# Varying a nanobody against a RidA family protein

Our target was a RidA family protein: MTEVTRIEKLKRTSMVSIHDGVAHVAGMCGNPGESIQEQTRVALAKVDKWLAAAGTDKSKILRATVWVADRSHFAPMNEVWEEWVDAENPPSRAAGVVPPAAEGYDVEIIVTAAI

We started from this nanobody, numbered sequentially rather than by an antibody scheme: EVQLLESGGGEVQPGGSLRLSCAASGFTFSDYLMSWYRQAPGKQREWVSTIFTGGSTIYAESVKGRFTISRDNAKNTLYLQMSSLRAEDTAVYYCAAEYFDFDDETVQAGHGKYYWGQGTLVTVKP

This is the structural model for those sequences.
């Protein structure tokens, strides 16, 4: 029986949930009110950090979901993404216009990764 | 007001050592996870290391075994001891604090706000 491990369990969520060699990372946002580029940089930096906490890294990301608040955000978000992504190991990514839940947040990034 | 001030950067020979410090004010230091990031010229800022409130530490693969993160909660100070420095370690190093307000109905855990210091330059001579 494989147990679920949780890293940094909070009131409503875990920052990472691990089961059967897969890390599921909570949705990561940037600082509200900043440019979409800066919000994306911060969100990706958080992704890097929480993947490392789970014992893995961005080369092992399986699924990535990117939500942006507006269609005009895709191009500048992608510029940041393309600089960050492991070009040899890009994840299976989906991106869509889904405003994050709180005002001023323009990007949210959700990943799962193999350990 | 949250303030983070890095110091200890400078020039060093390959294989050398430096100790970076980050003086923090404006928040309850012991309640925050603290991180170091770095940004080389022409590159995006990358995560280096994190120390959690309970004292556990994690490191980027590129620095494991060479860098040690630590904190002194009594002095509100974060440290990065760097050894075996290489040319690719040349970068501006940033201290970061992440605040979580999970009692706010509209803020999710991954919405933690990052506070950045101004950075300190580390140059490893060729």
């Amino acid at each position: 029986m494989t147990e679920v491990t949780r890293i940094e369990k909070l009131k409503r969520t875990s920052m990472v949930s691990i089961h059967d060699g897969v890390a599921h990372v909570a949705g990561m946002c940037g600082n509200p009110g900043e440019s979409i580029q800066e919000q994306t940089r911060v969100a990706l930096a958080k992704v890097d950090k929480w993947l490392a906490a789970a014992g893995t890294d961005k080369s092992k990301i399986l699924r990535a979901t990117v939500w942006v608040a507006d269609r005009s955000h895709f191009a500048p978000m992608n510029e940041v993404w393309e600089e960050w992504v492991d070009a040899e190991n890009p994840p299976s990514r989906a991106a869509g216009v889904v405003p994050p839940a709180a005002e001023g947040y323009d990007v949210e990034i959700i990943v799962t990764a193999a350990i | 007001e949250v303030q983070l001030l890095e110091s200890g950067g400078g020039e060093v020979q390959p294989g050398g050592s430096l100790r970076l410090s980050c003086a923090a004010s404006g928040f309850t230091f012991s309640d925050y996870l603290m991180s170091w990031y770095r940004q080389a010229p022409g590159k995006q800022r990358e995560w280096v290391s994190t120390i959690f409130t309970g004292g556990s530490t994690i490191y980027a693969e590129s620095v494991k075994g060479r860098f040690t993160i630590s904190r002194d909660n009594a002095k509100n100070t974060l440290y990065l001891q760097m050894s075996s420095l290489r040319a690719e370690d040349t970068a501006v190093y940033y201290c970061a604090a992440e605040y979580f307000d999970f009692d706010d109905e509209t803020v999710q855990a991954g919405h933690g706000k990052y506070y950045w210091g101004q950075g300190t330059l580390v140059t490893v001579k060729p």

Every structure and outcome you will meet here was predicted by computer, not measured.

## Round 1

We began with leucine in place of the binder's Phe100, a CDR3 residue that only grazed target Leu10 and Met15. The predicted grip tightened, and this became our baseline, the design to beat. Leu100 packed against target Trp50, and the backbone of binder Asp104 gained a hydrogen bond to target Arg12. A branched side chain probably fitted this hydrophobic patch better than a flat ring.

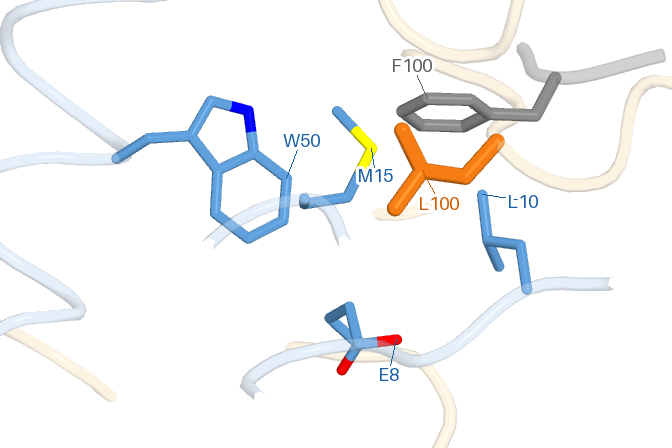
Leucine (orange) in place of Phe100 (gray), with target Glu8, Leu10, Met15 and Trp50 in blue. Only one of the repeated predictions is pictured each time, with dashes for its possible hydrogen bonds; only those that persist from model to model count as bonds in the text.

## Round 2

Next came glutamate in place of Ser35 in CDR1, which scarcely reached target Lys49. The modelled interaction was about as strong as before, so the baseline stayed. Glu35 formed a salt bridge with that lysine, but the cost of burying another charge may have cancelled the gain.

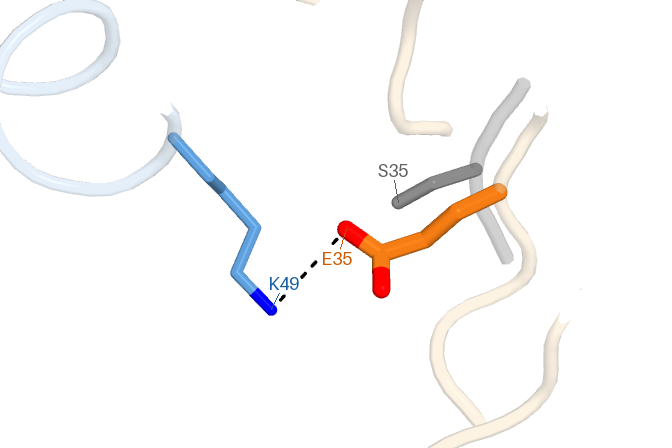
Glutamate in place of Ser35, beside target Lys49.

## Round 3

What about tyrosine in place of Glu98, the CDR3 residue that formed salt bridges with target Lys46 and Lys49? The prediction was a far poorer binder, and the mutation was dropped. Tyr98 still lay against Lys46, but both bridges vanished, and binder Leu33 left target Trp50. These lysines apparently needed a negative partner.

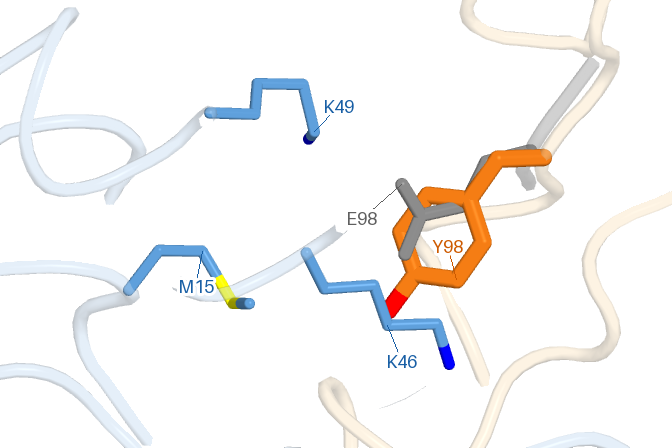
Tyrosine in place of Glu98, with target Met15, Lys46 and Lys49.

## Round 4

Two CDR3 mutations came together: aspartate in place of Phe102, which had no lasting contact, and serine in place of Gly112, whose backbone hydrogen-bonded to target Lys46. This variant was computed to be a stronger binder and became the baseline.

Asp102 settled against target Leu10 and Arg12, hydrogen-bonding with Arg12 and Thr13. Ser112 added a side-chain bond to target Lys46, while binder Glu98 lost its bridge to that lysine. Small polar groups plausibly suited both sites, though we cannot divide the credit.

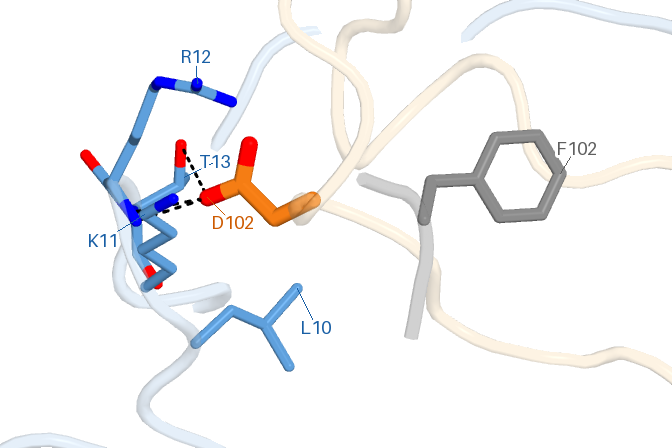
Aspartate in place of Phe102, along target Leu10, Lys11, Arg12 and Thr13.

## Round 5

Here we had valine in place of Leu100 and arginine in place of Tyr114, also in CDR3. The leucine now touched target Glu8, Leu10, Met15 and Trp50, while the tyrosine covered target Val42 and Lys46 and hydrogen-bonded to Lys49. Carrying both mutations, the nanobody was expected to bind far worse, and neither was kept. Val100 reached only Met15, and Arg114 left Val42 and brought positive charge near Lys49. Lost packing and repulsion could both have contributed.

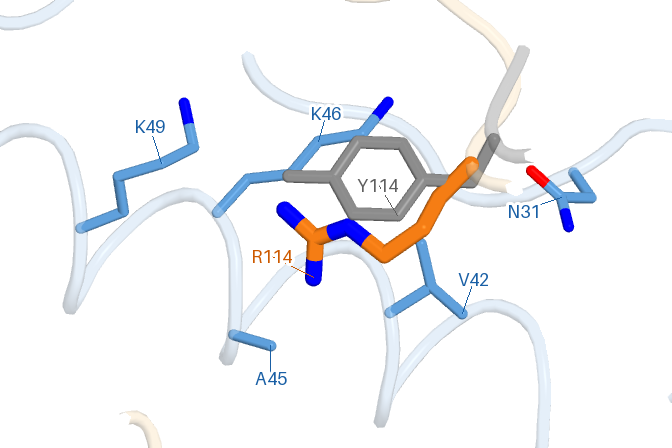
Arginine in place of Tyr114, near target Asn31, Val42, Lys46 and Lys49.

## Round 6

The binder then received valine in place of Leu33 in CDR1 and isoleucine in place of Thr50 in CDR2. The originals rested on target Trp50 and Lys49, respectively. The predicted grip loosened, so the baseline held. Ile50 still met the lysine, but Val33 seemed too short to reach the tryptophan. New hydrogen bonds from the binder's framework evidently did not compensate.

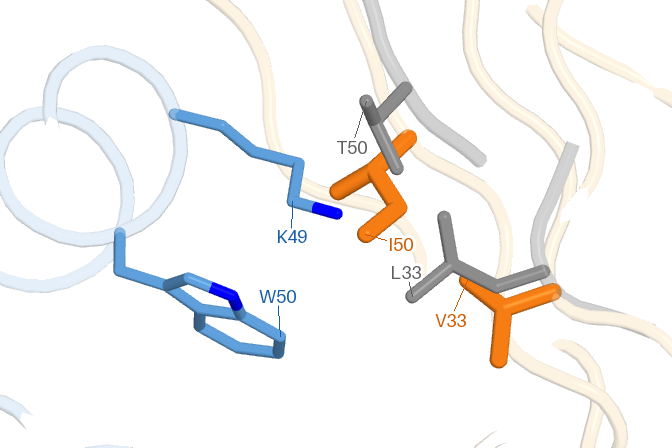
Isoleucine in place of Thr50 and valine in place of Leu33, with target Lys49 and Trp50.

## Round 7

Now consider asparagine in place of Glu98 and valine in place of Tyr114, two binder residues that both bonded to target Lys49. The modelled interaction was weaker than the baseline's, and the pair was set aside. Neutral Asn98 merely brushed the lysine, and Val114 kept only its backbone bond to target Asn31. The missing salt bridge, the lost packing or both could explain the decline.

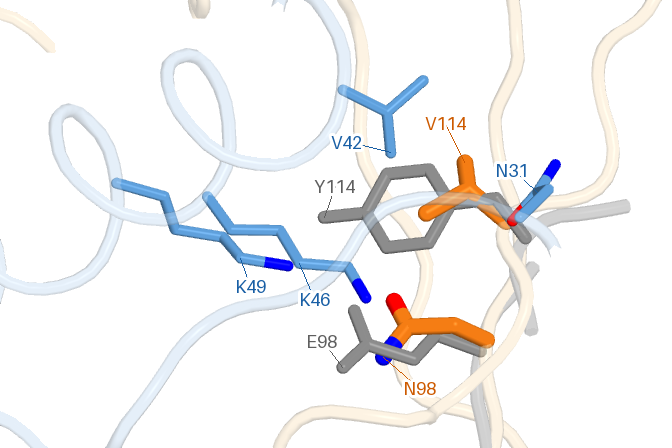
Valine in place of Tyr114 and asparagine in place of Glu98, with target Asn31, Val42, Lys46 and Lys49.

## Round 8

This round put phenylalanine in place of Tyr59 in CDR2 and proline in place of Asp104 in CDR3. The old residues just skimmed target Ala52 and Arg12, respectively. Predicted binding was essentially unchanged, and we kept the baseline. Phe59 made no lasting contact, and Pro104 leaned on Arg12. Binder His111 gained a hydrogen bond while Asp102 lost one, so perhaps the changes balanced.

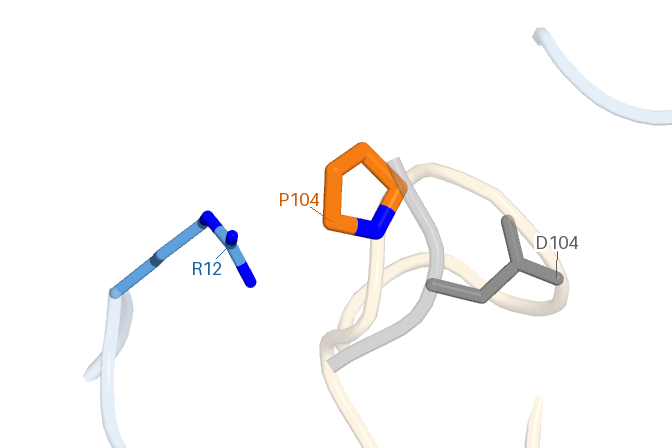
Proline in place of Asp104 beside target Arg12, with the old binder overlaid on the new pose.

## Round 9

Next came tyrosine in place of Phe52 in CDR2 and phenylalanine in place of Gly110 in CDR3. Phe52 lay against target Glu8 and Trp50, and the glycine's backbone bonded to target Cys29 and Lys46. The variant was computed to be a much weaker binder and was discarded.

Tyr52 kept the same neighbours. Phe110 pressed against target Thr13, Ala26 and Gly27 but lost the bond to Cys29, and binder Ala109 left target Met15. The bulky ring probably disturbed the loop's close fit.

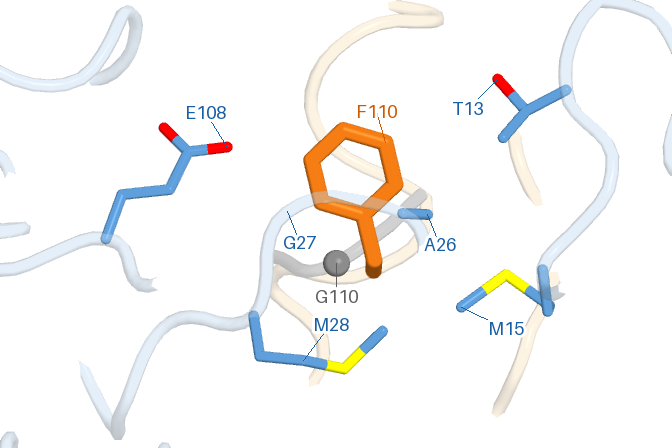
Phenylalanine in place of Gly110, among target Thr13, Met15, Ala26 and Gly27.

## Round 10

Suppose we put tyrosine in place of Thr50 and glutamate in place of Tyr114, where both original binder residues contacted target Lys49. Carrying these, the nanobody was predicted to bind far worse, leaving the baseline standing. Tyr50 still touched the lysine, and Glu114 even formed a salt bridge with it, but no longer covered target Val42 and Lys46. Charge pairing may have been a poor substitute for packing, though bulk at position 50 could also have hurt.

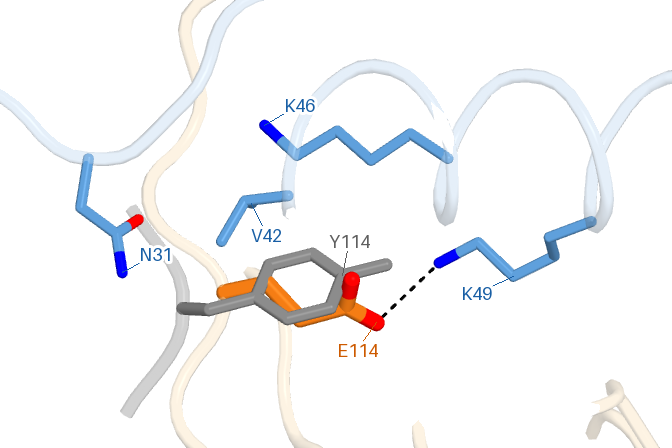
Glutamate in place of Tyr114, with target Asn31, Val42, Lys46 and Lys49.

## Round 11

The binder next took valine in place of Ile58, a CDR2 residue resting on target Lys49 and Ala53, and asparagine in place of Gly110, the backbone partner of target Cys29. Its modelled grip stayed about the same, and neither mutation was retained. Val58 sat on target Ala52 and Ala53. Unlike phenylalanine, Asn110 preserved the Cys29 bond, and it added bonds to target Gly27 and Glu108. Packing lost at binder Leu100 and Ala109 may have offset them.

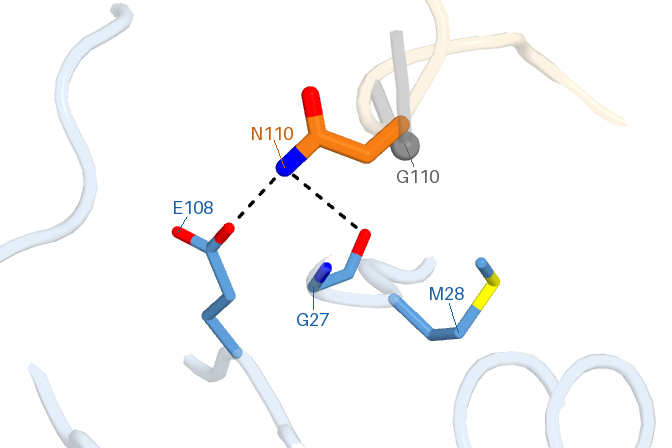
Asparagine in place of Gly110, with target Gly27, Met28 and Glu108.

## Round 12

We then had phenylalanine back in place of Leu100, on the patch around target Trp50, and tyrosine in place of Asp104, which hardly touched target Arg12. The predicted interaction weakened, so the baseline remained. Phe100 lost target Glu8, Tyr104 found no stable partner, and binder Asp102 gave up some contact with Arg12. That fitted the earlier preference for leucine, although the tyrosine may have shared the blame.

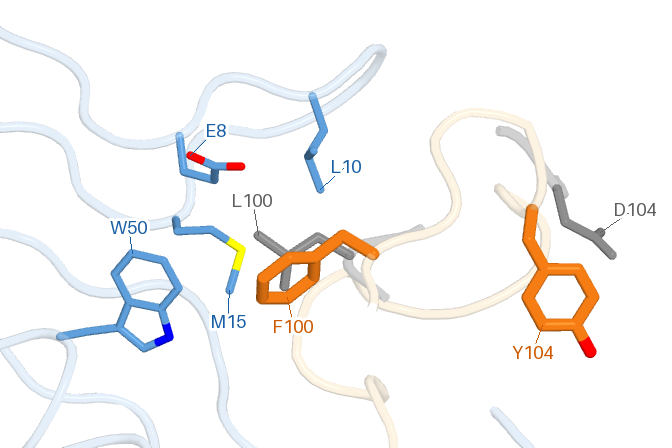
Phenylalanine in place of Leu100 and tyrosine in place of Asp104, with target Glu8, Leu10, Met15 and Trp50.

## Round 13

What about arginine in place of both Leu100 and Tyr114, the binder residues lying on target Trp50 and Val42, respectively? The prediction was a far poorer binder, which went no further. No reliable pose emerged, so we had no contacts to interpret. Positive charges may simply have been unwelcome on hydrophobic patches near lysines.

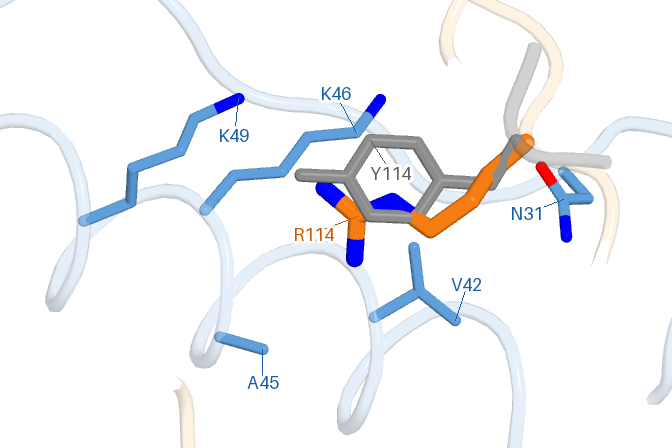
Arginine in place of Tyr114, with target Asn31, Val42, Ala45, Lys46 and Lys49.

## Round 14

Within CDR3 came glutamine in place of His111, which touched target Cys29, Ala101 and Tyr105, and isoleucine in place of Tyr114, which covered target Val42 and Lys46. This variant was computed to be a far stronger binder and became the baseline.

Gln111 kept Cys29 and Tyr105. Ile114 preserved the tyrosine's packing without its bond to target Lys49, and binder Ile58 gained target Ala52. A compact hydrophobic side chain may have fitted better, but the contacts did not explain so large a gain, and neither mutation was tested alone.

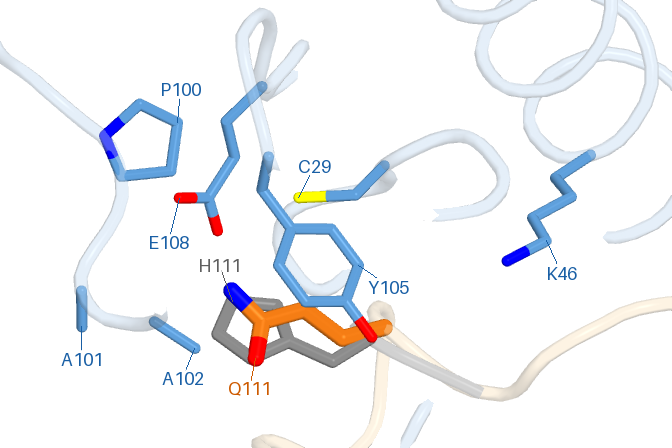
Glutamine in place of His111, near target Cys29, Ala101 and Tyr105.

## Round 15

Now take tryptophan in place of Asp103, a CDR3 residue that brushed target Lys11 and Arg12, and serine in place of Ile114, which lay on target Val42 and Lys46. Carrying both, the nanobody was expected to bind far worse, and the baseline held. Trp103 remained on the fringe, while Ser114 retained only the backbone bond to target Asn31. Lost hydrophobic packing again seemed a likely cause.

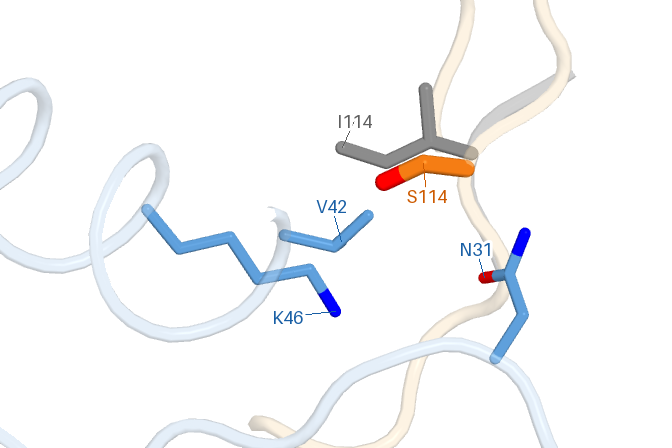
Serine in place of Ile114, with target Asn31, Val42 and Lys46.

## What the predictions favored

The best design came from round 14 and was predicted to bind far better than the start, carrying Leu100, Asp102, Gln111, Ser112 and Ile114: EVQLLESGGGEVQPGGSLRLSCAASGFTFSDYLMSWYRQAPGKQREWVSTIFTGGSTIYAESVKGRFTISRDNAKNTLYLQMSSLRAEDTAVYYCAAEYLDDDDETVQAGQSKIYWGQGTLVTVKP

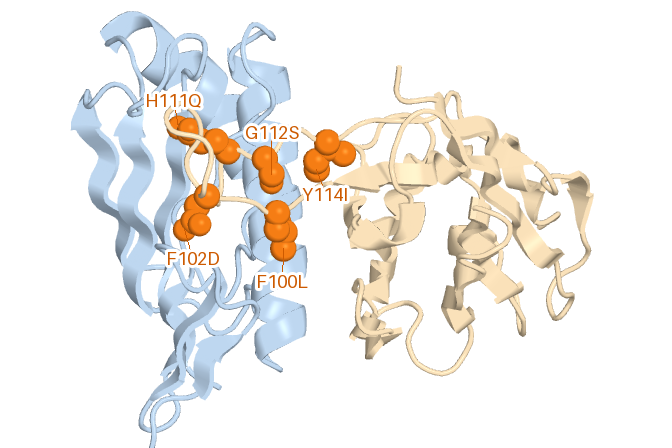
The final complex, with the target pale blue, the binder pale orange and the side chains that differ from the start as orange spheres.

So what did this target want? In CDR3, the predictions favored leucine at 100 for the patch around target Trp50, and glutamate at 98 opposite target Lys49. Single mutations supported both. Paired mutations suggested aspartate at 102 to bond with the target's Lys11 to Thr13 loop, alongside serine at 112, and a hydrophobic residue at 114 large enough to reach target Val42, best seen as isoleucine alongside glutamine at 111. Binder Leu33, Trp47, Phe52 and Ile58 supplied further packing on the target helix bearing Trp50.

The predictions went against variants that removed the binder's negative charge at 98, shortened the hydrophobic side chains at 33 or 100, put arginine at 100 or a bulky ring at 110, or made 114 small or charged. They favored keeping the packing and the backbone bond to target Cys29 intact, and an extra salt bridge was no guarantee of improvement.